# Mutations of a minibinder against pistil-specific extensin-like protein

The target was pistil-specific extensin-like protein from Mesangiospermae, possibly a single domain of it.

Target sequence: PPTPTLPPRSFVAVQGVVYCKSCKYVGIPTLLGASPLSGAVVELKCKSSKIKEVLLTTTDKHGYFFVMAPKTVTSYGAHKCRISLVSSRLKKCKKATNLNFGAVGSPLFNPVPLTIGKLPYLIYSVGPFAFEAEKKCYPY

Starting binder: MKTEEEQIEERFQSIFHAFESMREKGLFNPKAARKLFEPQLATVTNSEEKALFRERFDRFMKELRRQ

Here is the predicted structure of the unmutated complex.
Amino acid sequence: PPTPTLPPRSFVAVQGVVYCKSCKYVGIPTLLGASPLSGAVVELKCKSSKIKEVLLTTTDKHGYFFVMAPKTVTSYGAHKCRISLVSSRLKKCKKATNLNFGAVGSPLFNPVPLTIGKLPYLIYSVGPFAFEAEKKCYPY
Amino acid sequence: MKTEEEQIEERFQSIFHAFESMREKGLFNPKAARKLFEPQLATVTNSEEKALFRERFDRFMKELRRQ
């Protein structure tokens, strides 16, 4: 059979970490004093010519998330995908920031190949992302 | 009050815990771990902090290779 001139298609997965910023640094792009944010909801949205694929995932106890795109989305369609923050369950830390484009939607880049269940995946890493408090706190 | 060094150490620990999440899901891969770590380094403006993060990461990866 003919050998294709393009790399084989891989499935797409995305990983990242979400933090709650220290209230001392509201509005400042630093993770100094930040803590991992469990239960943050993150959205993977991928557009195709016919449909829009949207998946939600939540961060685990270490603030880590991993989401597999639907198998209709392959590595050649990864440029049509964005990952963004949706919500936080932590009352003191509900305002999404745009650190690493988490509020407007991060593109996917820097993939690493990994076989998962005998299927070829490209793992895209995004973030870190962060939520912050509505108001800056002061130590007095 | 936490010192800046203690806050840096807490960030190291949070990154290492994310690596534990990767292990628990069967997704751990040194290259993927590096891709998760390196953007965190980009949020660090202090050169001594950057060196500390990099040194701790290299030590962690070296320990993993011994297993």
């Amino acid at each position: 059979p003919p050998t294709p001139t393009l790399p084989p298609r891989s499935f797409v997965a995305v990983q990242g970490v979400v933090y709650c910023k220290s209230c001392k640094y509201v509005g400042i792009p630093t993770l100094l004093g930040a803590s991992p944010l469990s239960g943050a909801v993150v959205e993977l949205k991928c557009k195709s010519s016919k449909i829009k694929e949207v998946l939600l995932t939540t961060t685990d106890k270490h603030g880590y998330f991993f989401v597999m795109a639907p198998k209709t989305v392959t590595s050649y369609g990864a440029h049509k995908c964005r990952i963004s923050l949706v919500s936080s369950r932590l009352k003191k830390c509900k305002k999404a920031t745009n650190l690493n484009f988490g509020a407007v939607g991060s593109p996917l880049f820097n993939p690493v190949p990994l076989t998962i269940g005998k299927l070829p995946y490209l793992i895209y890493s995004v973030g870190p992302f962060a939520f912050e408090a509505e108001k800056k706190c002061y130590p007095y | 009050m936490k010192t800046e060094e203690e806050q840096i150490e807490e960030r190291f620990q949070s990154i290492f815990h994310a690596f534990e999440s990767m292990r628990e899901k069967g997704l751990f891969n040194p290259k993927a771990a590096r891709k998760l770590f390196e953007p965190q380094l980009a949020t660090v403006t202090n050169s001594e902090e950057k060196a500390l993060f990099r040194e701790r990461f290299d030590r962690f990866m070296k320990e993993l290779r011994r297993q």

All structures and outcomes described here were computed, and none was measured.

## 1. Mutant at 17 and 18

The predicted effect of H17->F and A18->K on binding was strongly negative, and the starting binder remained the running best. In binder helix 1, H17 had rested against target H62, while A18 lay near target V17, H62 and Y64. The mutant could not be placed reliably, although lysine may have been too long for alanine's space.

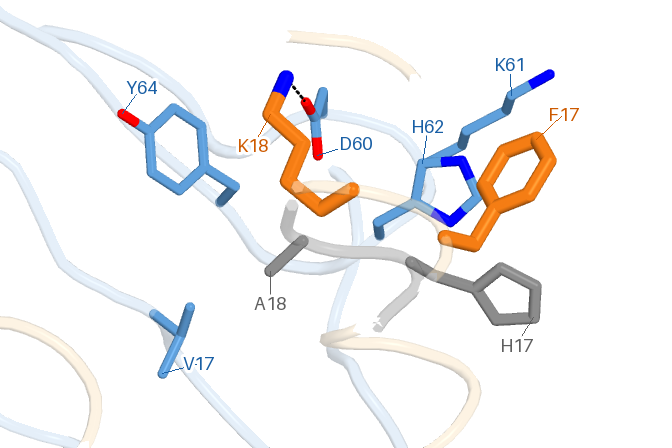
A18->K and H17->F near target V17, H62 and Y64, with old side chains gray, new ones orange and target residues blue. Dashes in these pictures mark polar contacts in a single prediction; the text follows the consensus of the predictions, so the two can differ.

## 2. Mutant at 22 and 25

In silico, the affinity of the M22->I, K25->Y mutant fell far below the running best. Both original helix 1 residues had leaned on target Y64. Branched isoleucine and bulky tyrosine may adapt less readily to that ring, but no dependable complex was available to show this.

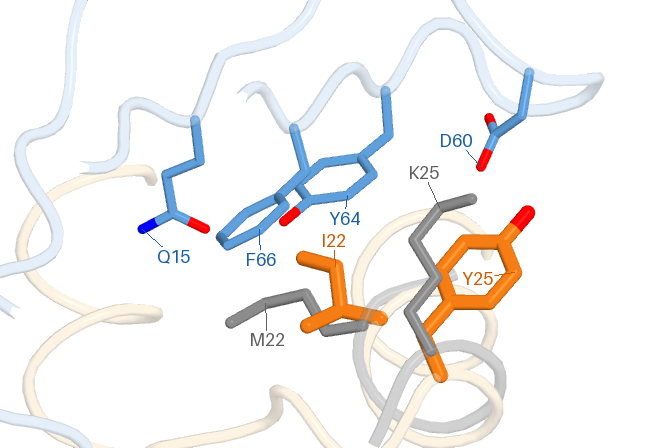
M22->I and K25->Y near target Y64 and F66.

## 3. Mutant at 11 and 17

Should R11->L and H17->G be made, recognition was predicted to improve, and both were carried forward. In helix 1, leucine kept arginine's contact with target L31 and added target Y19, plausibly suiting these hydrophobic neighbors better than a charged residue. Glycine gave up most of the contact with target H62, while binder I8 reached target L32.

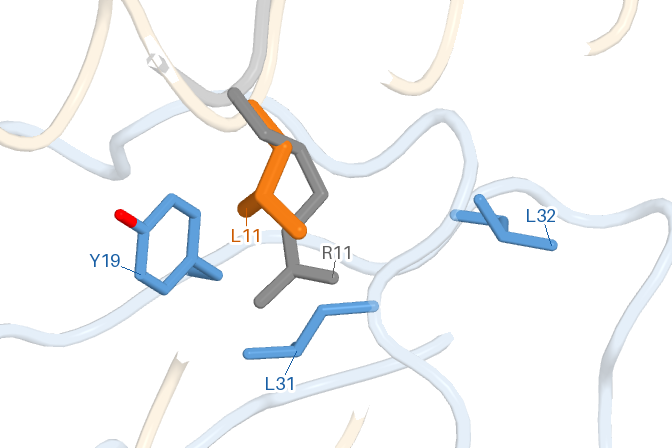
R11->L beside target Y19, L31 and L32.

## 4. Mutant at 11, 18, 21 and 36

The computed effect of L11->I, A18->M, S21->Q and L36->M was strongly negative, and none was kept. Binder A18, S21 and helix 2 residue L36 had all touched target Y64, with S21 also hydrogen-bonding to target D60. Longer side chains may have crowded this area, but the mutant's placement was too uncertain to tell.

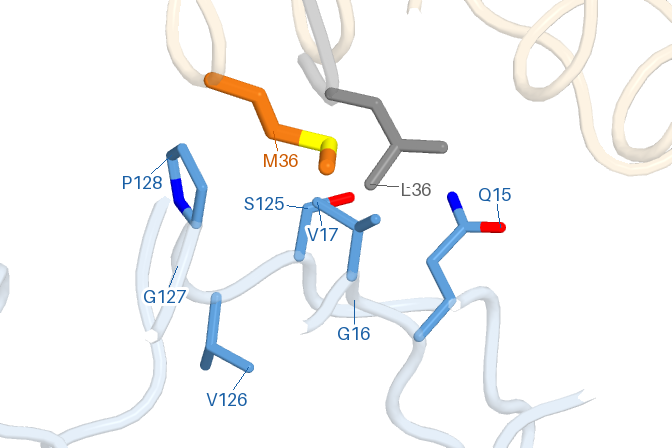
L36->M near target Q15, G16 and V17.

## 5. Mutant at 4, 11, 24 and 29

The modelled affinity of the E4->V, L11->Y, E24->D, N29->S mutant declined steeply relative to the running best. Tyrosine retained target Y19 and L31, but binder positions 4 and 8 both lost target L32, suggesting that the start of helix 1 had loosened. Positions 24 and 29 made little or no contact in either form.

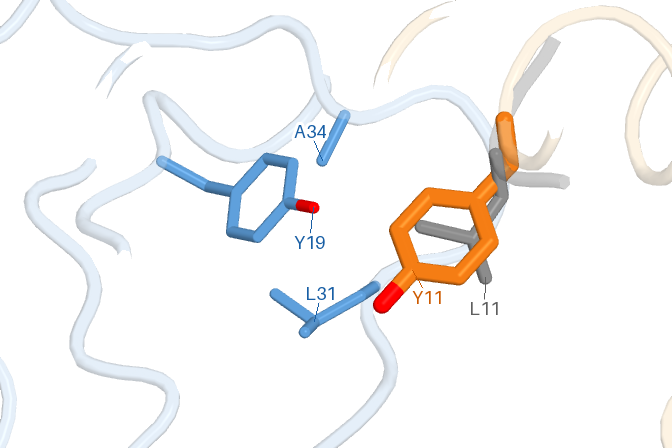
L11->Y beside target Y19, L31 and A34.

## 6. Mutant at 11, 31 and 36

With L11->F, K31->E and L36->F, recognition was expected to deteriorate sharply, and the mutant was discarded. Binder F11 kept leucine's partners, but in helix 2, E31 lost target V112 and F36 exchanged target Y64 for V17. The backbone hydrogen bond from binder A32 to target Q15 also disappeared, perhaps because the added rings shifted the helices.

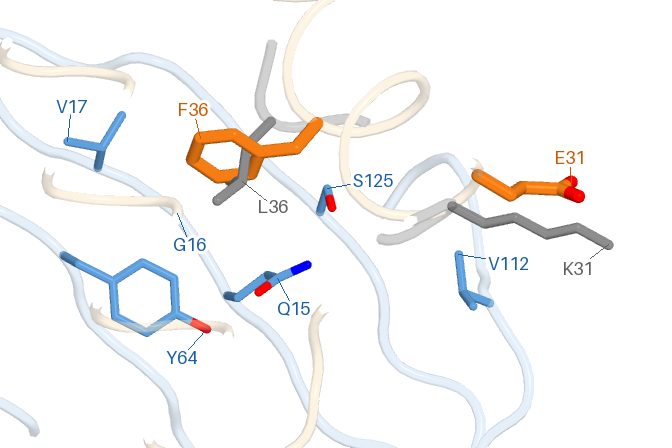
L36->F and K31->E near target Q15, V17, Y64 and V112.

## 7. Mutant at 15, 27, 32 and 39

The predicted effect of I15->L, L27->V, A32->V and P39->N was positive, and this mutant became the running best. In helix 2, V32 extended alanine's hydrophobic contact from target V112 to I123. N39 hydrogen-bonded to the backbone of target S125, which proline's side chain cannot do. Binder V27, in the loop, retained target F66 and I116, and binder L15 stayed marginal. The helix 2 gains offered a likely, though unisolated, explanation.

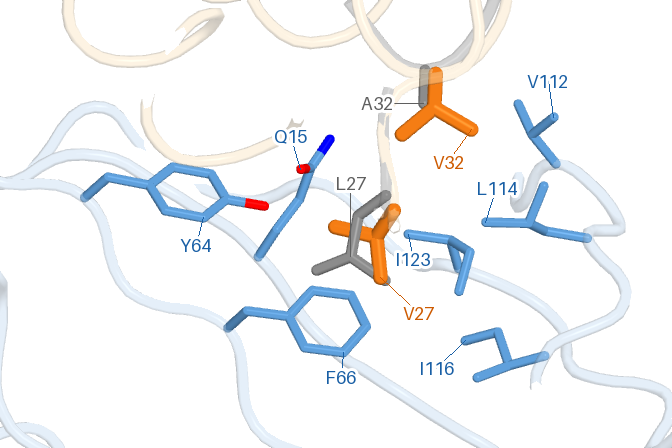
L27->V and A32->V among target F66, V112, I116 and I123.

## 8. Mutant at 11, 27, 31 and 32

In silico, the L11->I, V27->T, K31->N, V32->I mutant bound less well than the running best. Binder I11 lost target Y19, and T27 traded target I116 for L114, bringing a hydroxyl into a hydrophobic patch. Binder I32 reached target L114 but lost the backbone hydrogen bond to target Q15. These changes apparently outweighed binder N31's closer contact with target V112.

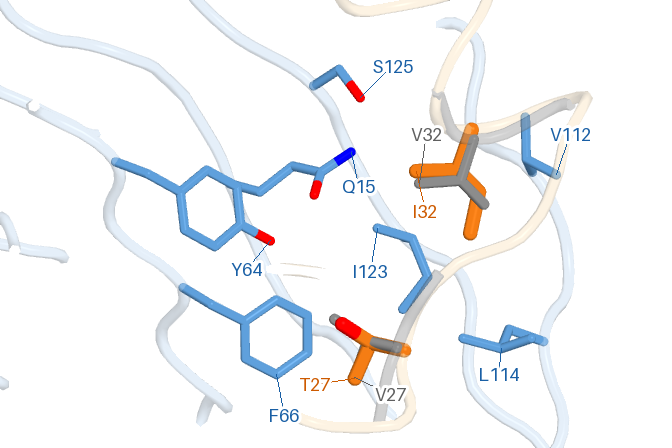
V32->I and V27->T near target F66, V112, L114 and I123.

## 9. Mutant at 31, 36 and 39

Were K31->Y, L36->F and N39->Q made, recognition was predicted to deteriorate, so the running best stood. All three enlarged helix 2 residues touched more of the target, and Q39 moved its hydrogen bond from the backbone of target S125 to that of G127. Helix 1, however, lost contacts with target Y19, L32 and Y64, suggesting that one helix gained at the other's expense.

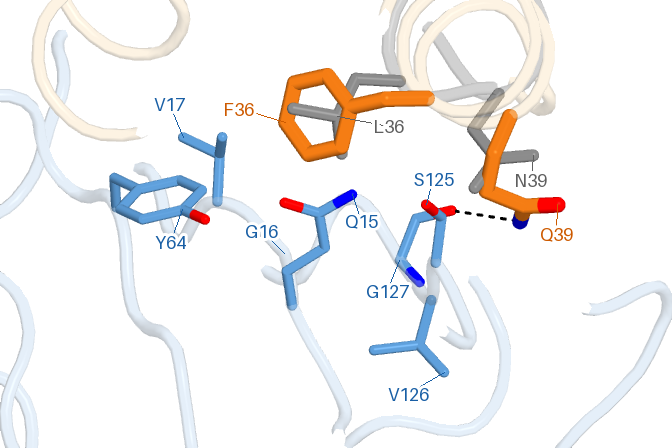
L36->F and N39->Q near target V17, Y64, S125 and G127.

## 10. Mutant at 7, 14, 15 and 40

The computed effect of Q7->R, S14->N, L15->F and Q40->N was negative, and none was retained. Binder R7 lost target L32 and G33, and N14 hydrogen-bonded to the backbone of target A34 instead of to Y19. Binder N40 preserved its bond to target Y19, and F15 remained marginal. Binder L11 lost both its partners, consistent with a loosened helix 1.

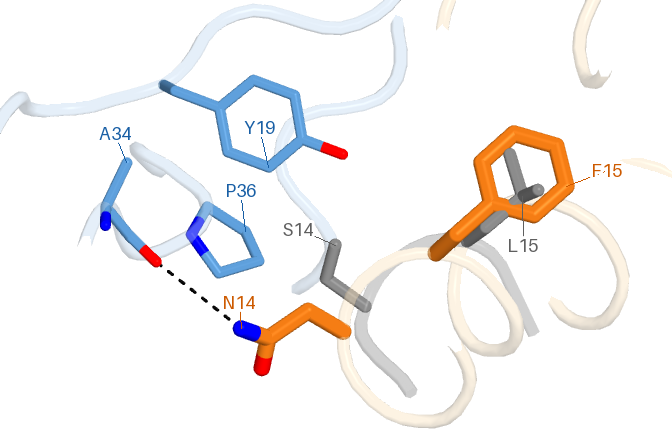
S14->N and L15->F near target Y19, A34 and P36.

## 11. Mutant at 4, 11, 22 and 29

The predicted affinity of the E4->K, L11->V, M22->Q, N29->V mutant declined relative to the running best. Valine at 11 only grazed target Y19 and L31, probably being too short, and binder K4 drew away from target L32. Binder Q22 added a hydrogen bond to target Q15 and binder V29 kept target L114, evidently without compensating.

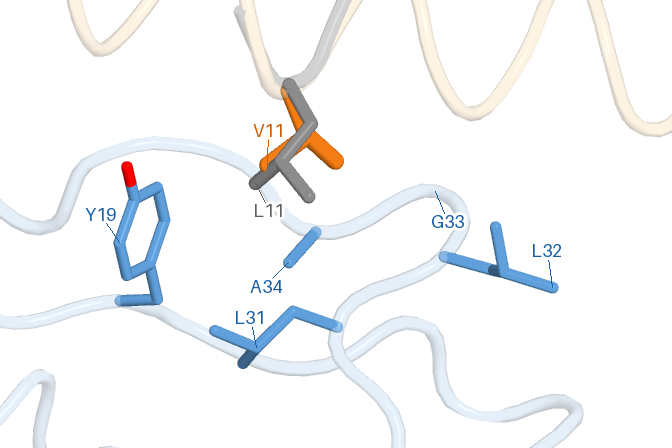
L11->V near target Y19, L31 and L32.

## 12. Mutant at 18 and 39

Should A18->W and N39->W be made, recognition was expected to deteriorate greatly, and both were dropped. Binder W18 spread across target V17, Y19, H62 and Y64, while W39 replaced the hydrogen bond to target S125 with broad surface contact. The binder shifted, and its Q7 and I8 left target L32, suggesting that the rings did not fit the original arrangement.

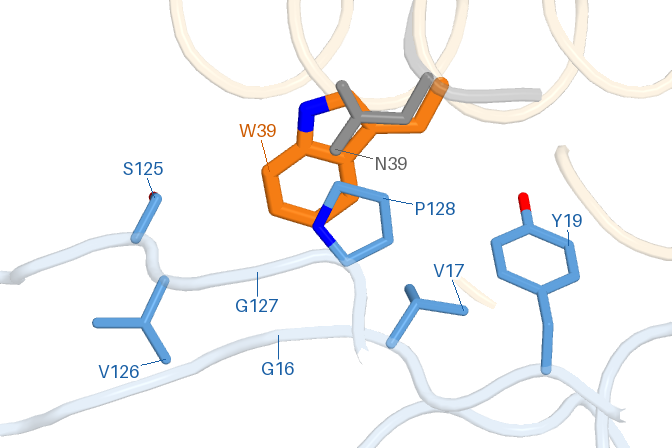
N39->W near target V17, V126 and P128, with the old binder laid onto the new pose.

## 13. Mutant at 7, 11 and 20

The modelled effect of Q7->N, L11->V and E20->P was strongly negative, leaving the running best unchanged. No credible complex emerged. The first two mutations shortened side chains that had reached target L32 and L31, respectively, and proline, which lacks a backbone NH, may have disrupted helix 1.

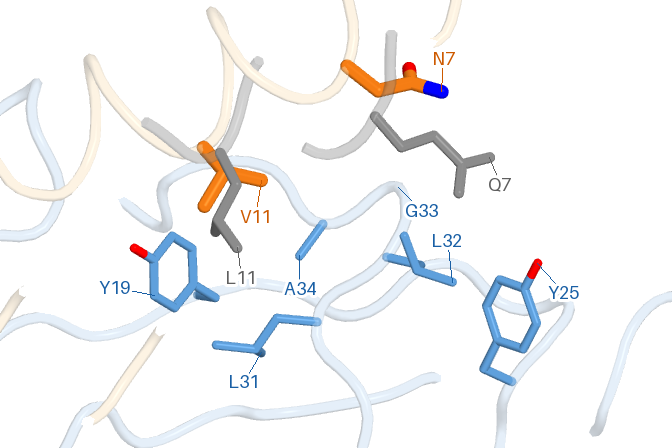
L11->V and Q7->N near target Y19, L31, L32 and G33.

## 14. Mutant at 21 and 39

In silico, the affinity of the S21->N, N39->Y mutant dropped far below the running best. Binder N21 still hydrogen-bonded to target D60 but left Y64, while Y39 lay against target S125 and V126 without asparagine's hydrogen bond. Binder S14 also lost target Y19. Both mutated sites appeared to suit compact polar residues.

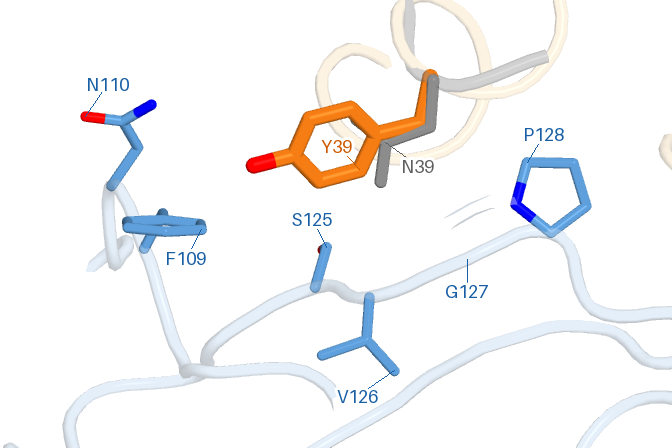
N39->Y near target S125, V126 and G127.

## 15. Mutant at 5, 14, 35 and 40

With E5->S, S14->H, K35->N and Q40->L, recognition was predicted to continue essentially unaltered, and the running best was retained. Binder H14 and L40 gave up hydrogen bonds to target Y19, and binder N39 lost its bond to target S125. New bonds from binder N35 to the backbone of target N110, and from binder G17 to target H62, may have offset this. Position 5 stayed outside the interface.

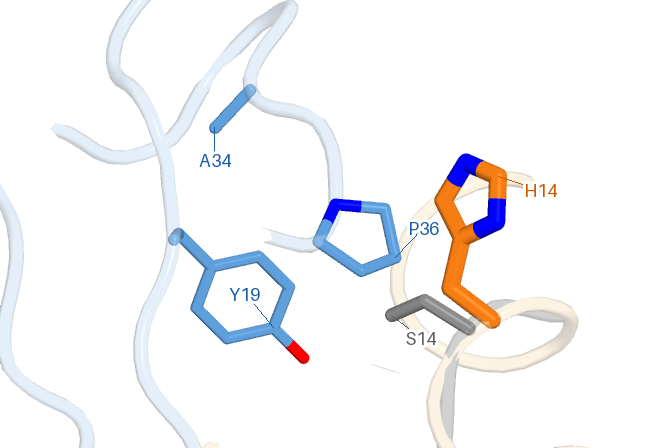
S14->H near target Y19, A34 and P36.

## 16. Mutant at 14, 25 and 36

The predicted effect of S14->H, K25->L and L36->M was positive, and all three joined the running best. Binder H14 lay against target Y19 and P36, exchanging serine's hydrogen bond for one to the backbone of target A34. Binder L25 left target Y64 but kept F66, a plausible match for an uncharged side chain. Binder M36 preserved leucine's contacts with target Q15 and Y64. S14->H and L36->M had each appeared in discarded mutants, so the combination probably mattered.

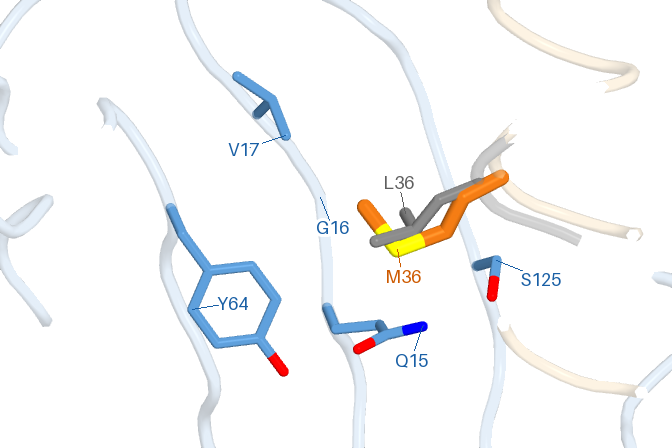
L36->M near target Q15, V17 and Y64.

## 17. Mutant at 10, 18, 29 and 35

The computed affinity of the E10->Q, A18->L, N29->L, K35->M mutant declined steeply relative to the running best. Binder L18 added target H62, L29 engaged target V112, L114 and I123, M35 moved from target V112 to N110, and Q10 made no lasting contact. Binder H14, V27 and V32 each lost a partner, suggesting that the added bulk displaced established contacts.

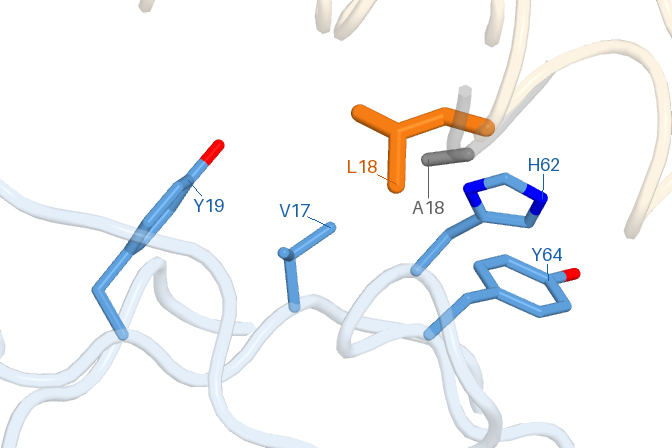
A18->L near target V17, H62 and Y64.

## 18. Mutant at 28, 40 and 62

Were F28->A, Q40->L and K62->E made, recognition was expected to deteriorate, and none was adopted. Binder L40 lost all of glutamine's contact with target Y19, and binder T43 left target L31. Binder positions 28 (loop) and 62 (helix 3) lay outside the interface, although removing phenylalanine may have weakened the fold. Q40->L had been tolerated in mutant 15, so it could not be blamed alone.

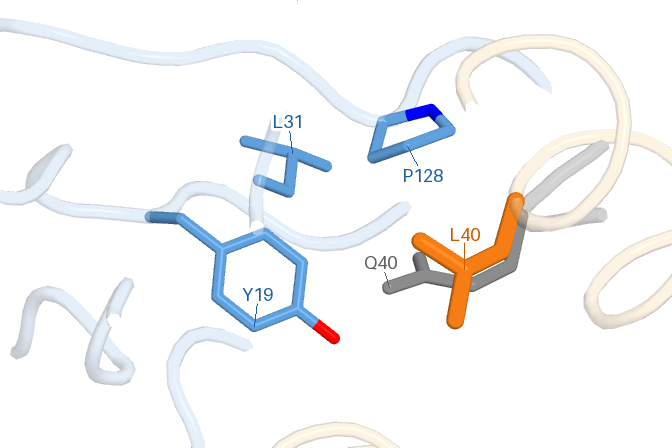
Q40->L near target Y19, L31 and P128.

## 19. Mutant at 8 and 31

The predicted effect of I8->L and K31->E was neutral, and neither was carried forward. Binder L8 gained target L32, while binder H14 lost its hydrogen bond to target A34. Binder E31 touched target V112 as lysine had, suggesting that charge mattered little there and that K31->E alone did not explain mutant 6.

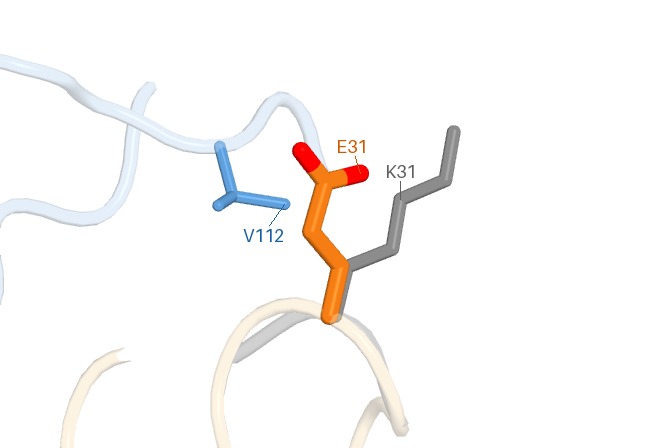
K31->E beside target V112.

## Final design and predicted preferences

Mutant 16 was the overall best, with a confidently modelled interface and predicted binding far better than the starting binder's. It carried R11->L, S14->H, I15->L, H17->G, K25->L, L27->V, A32->V, L36->M and P39->N.

Final binder: MKTEEEQIEELFQHLFGAFESMRELGVFNPKVARKMFENQLATVTNSEEKALFRERFDRFMKELRRQ

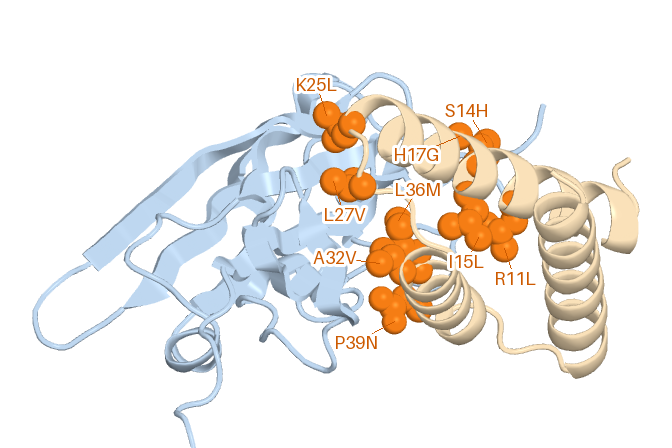
The final complex, with the target pale blue, the binder pale orange and side chains differing from the start as orange spheres.

Because mutations always came in groups, the preferences at individual positions remained inferences. The predictions favored moderately sized hydrophobic binder residues: L25 and V27 at target F66, V32 at target V112, and M22 and M36 at target Y64. Leucine fared best at binder position 11, near target Y19 and L31, although it was not among the final model's main contacts.

Polar binder residues were favored where they could hydrogen-bond: S21 to target D60, Q40 to target Y19, and H14 and N39 to the backbone at target A34 and S125. Binder Q7 and T43 added contacts with target L32 and L31, respectively.

The predictions argued most consistently against enlarging binder A18 beside target Y64, since every such mutant fared far worse. They also disfavored larger residues at 21 and 39, aromatic or beta-branched residues at 11, and phenylalanine at 36. Extra contact from a bulky side chain repeatedly came with lost contacts elsewhere.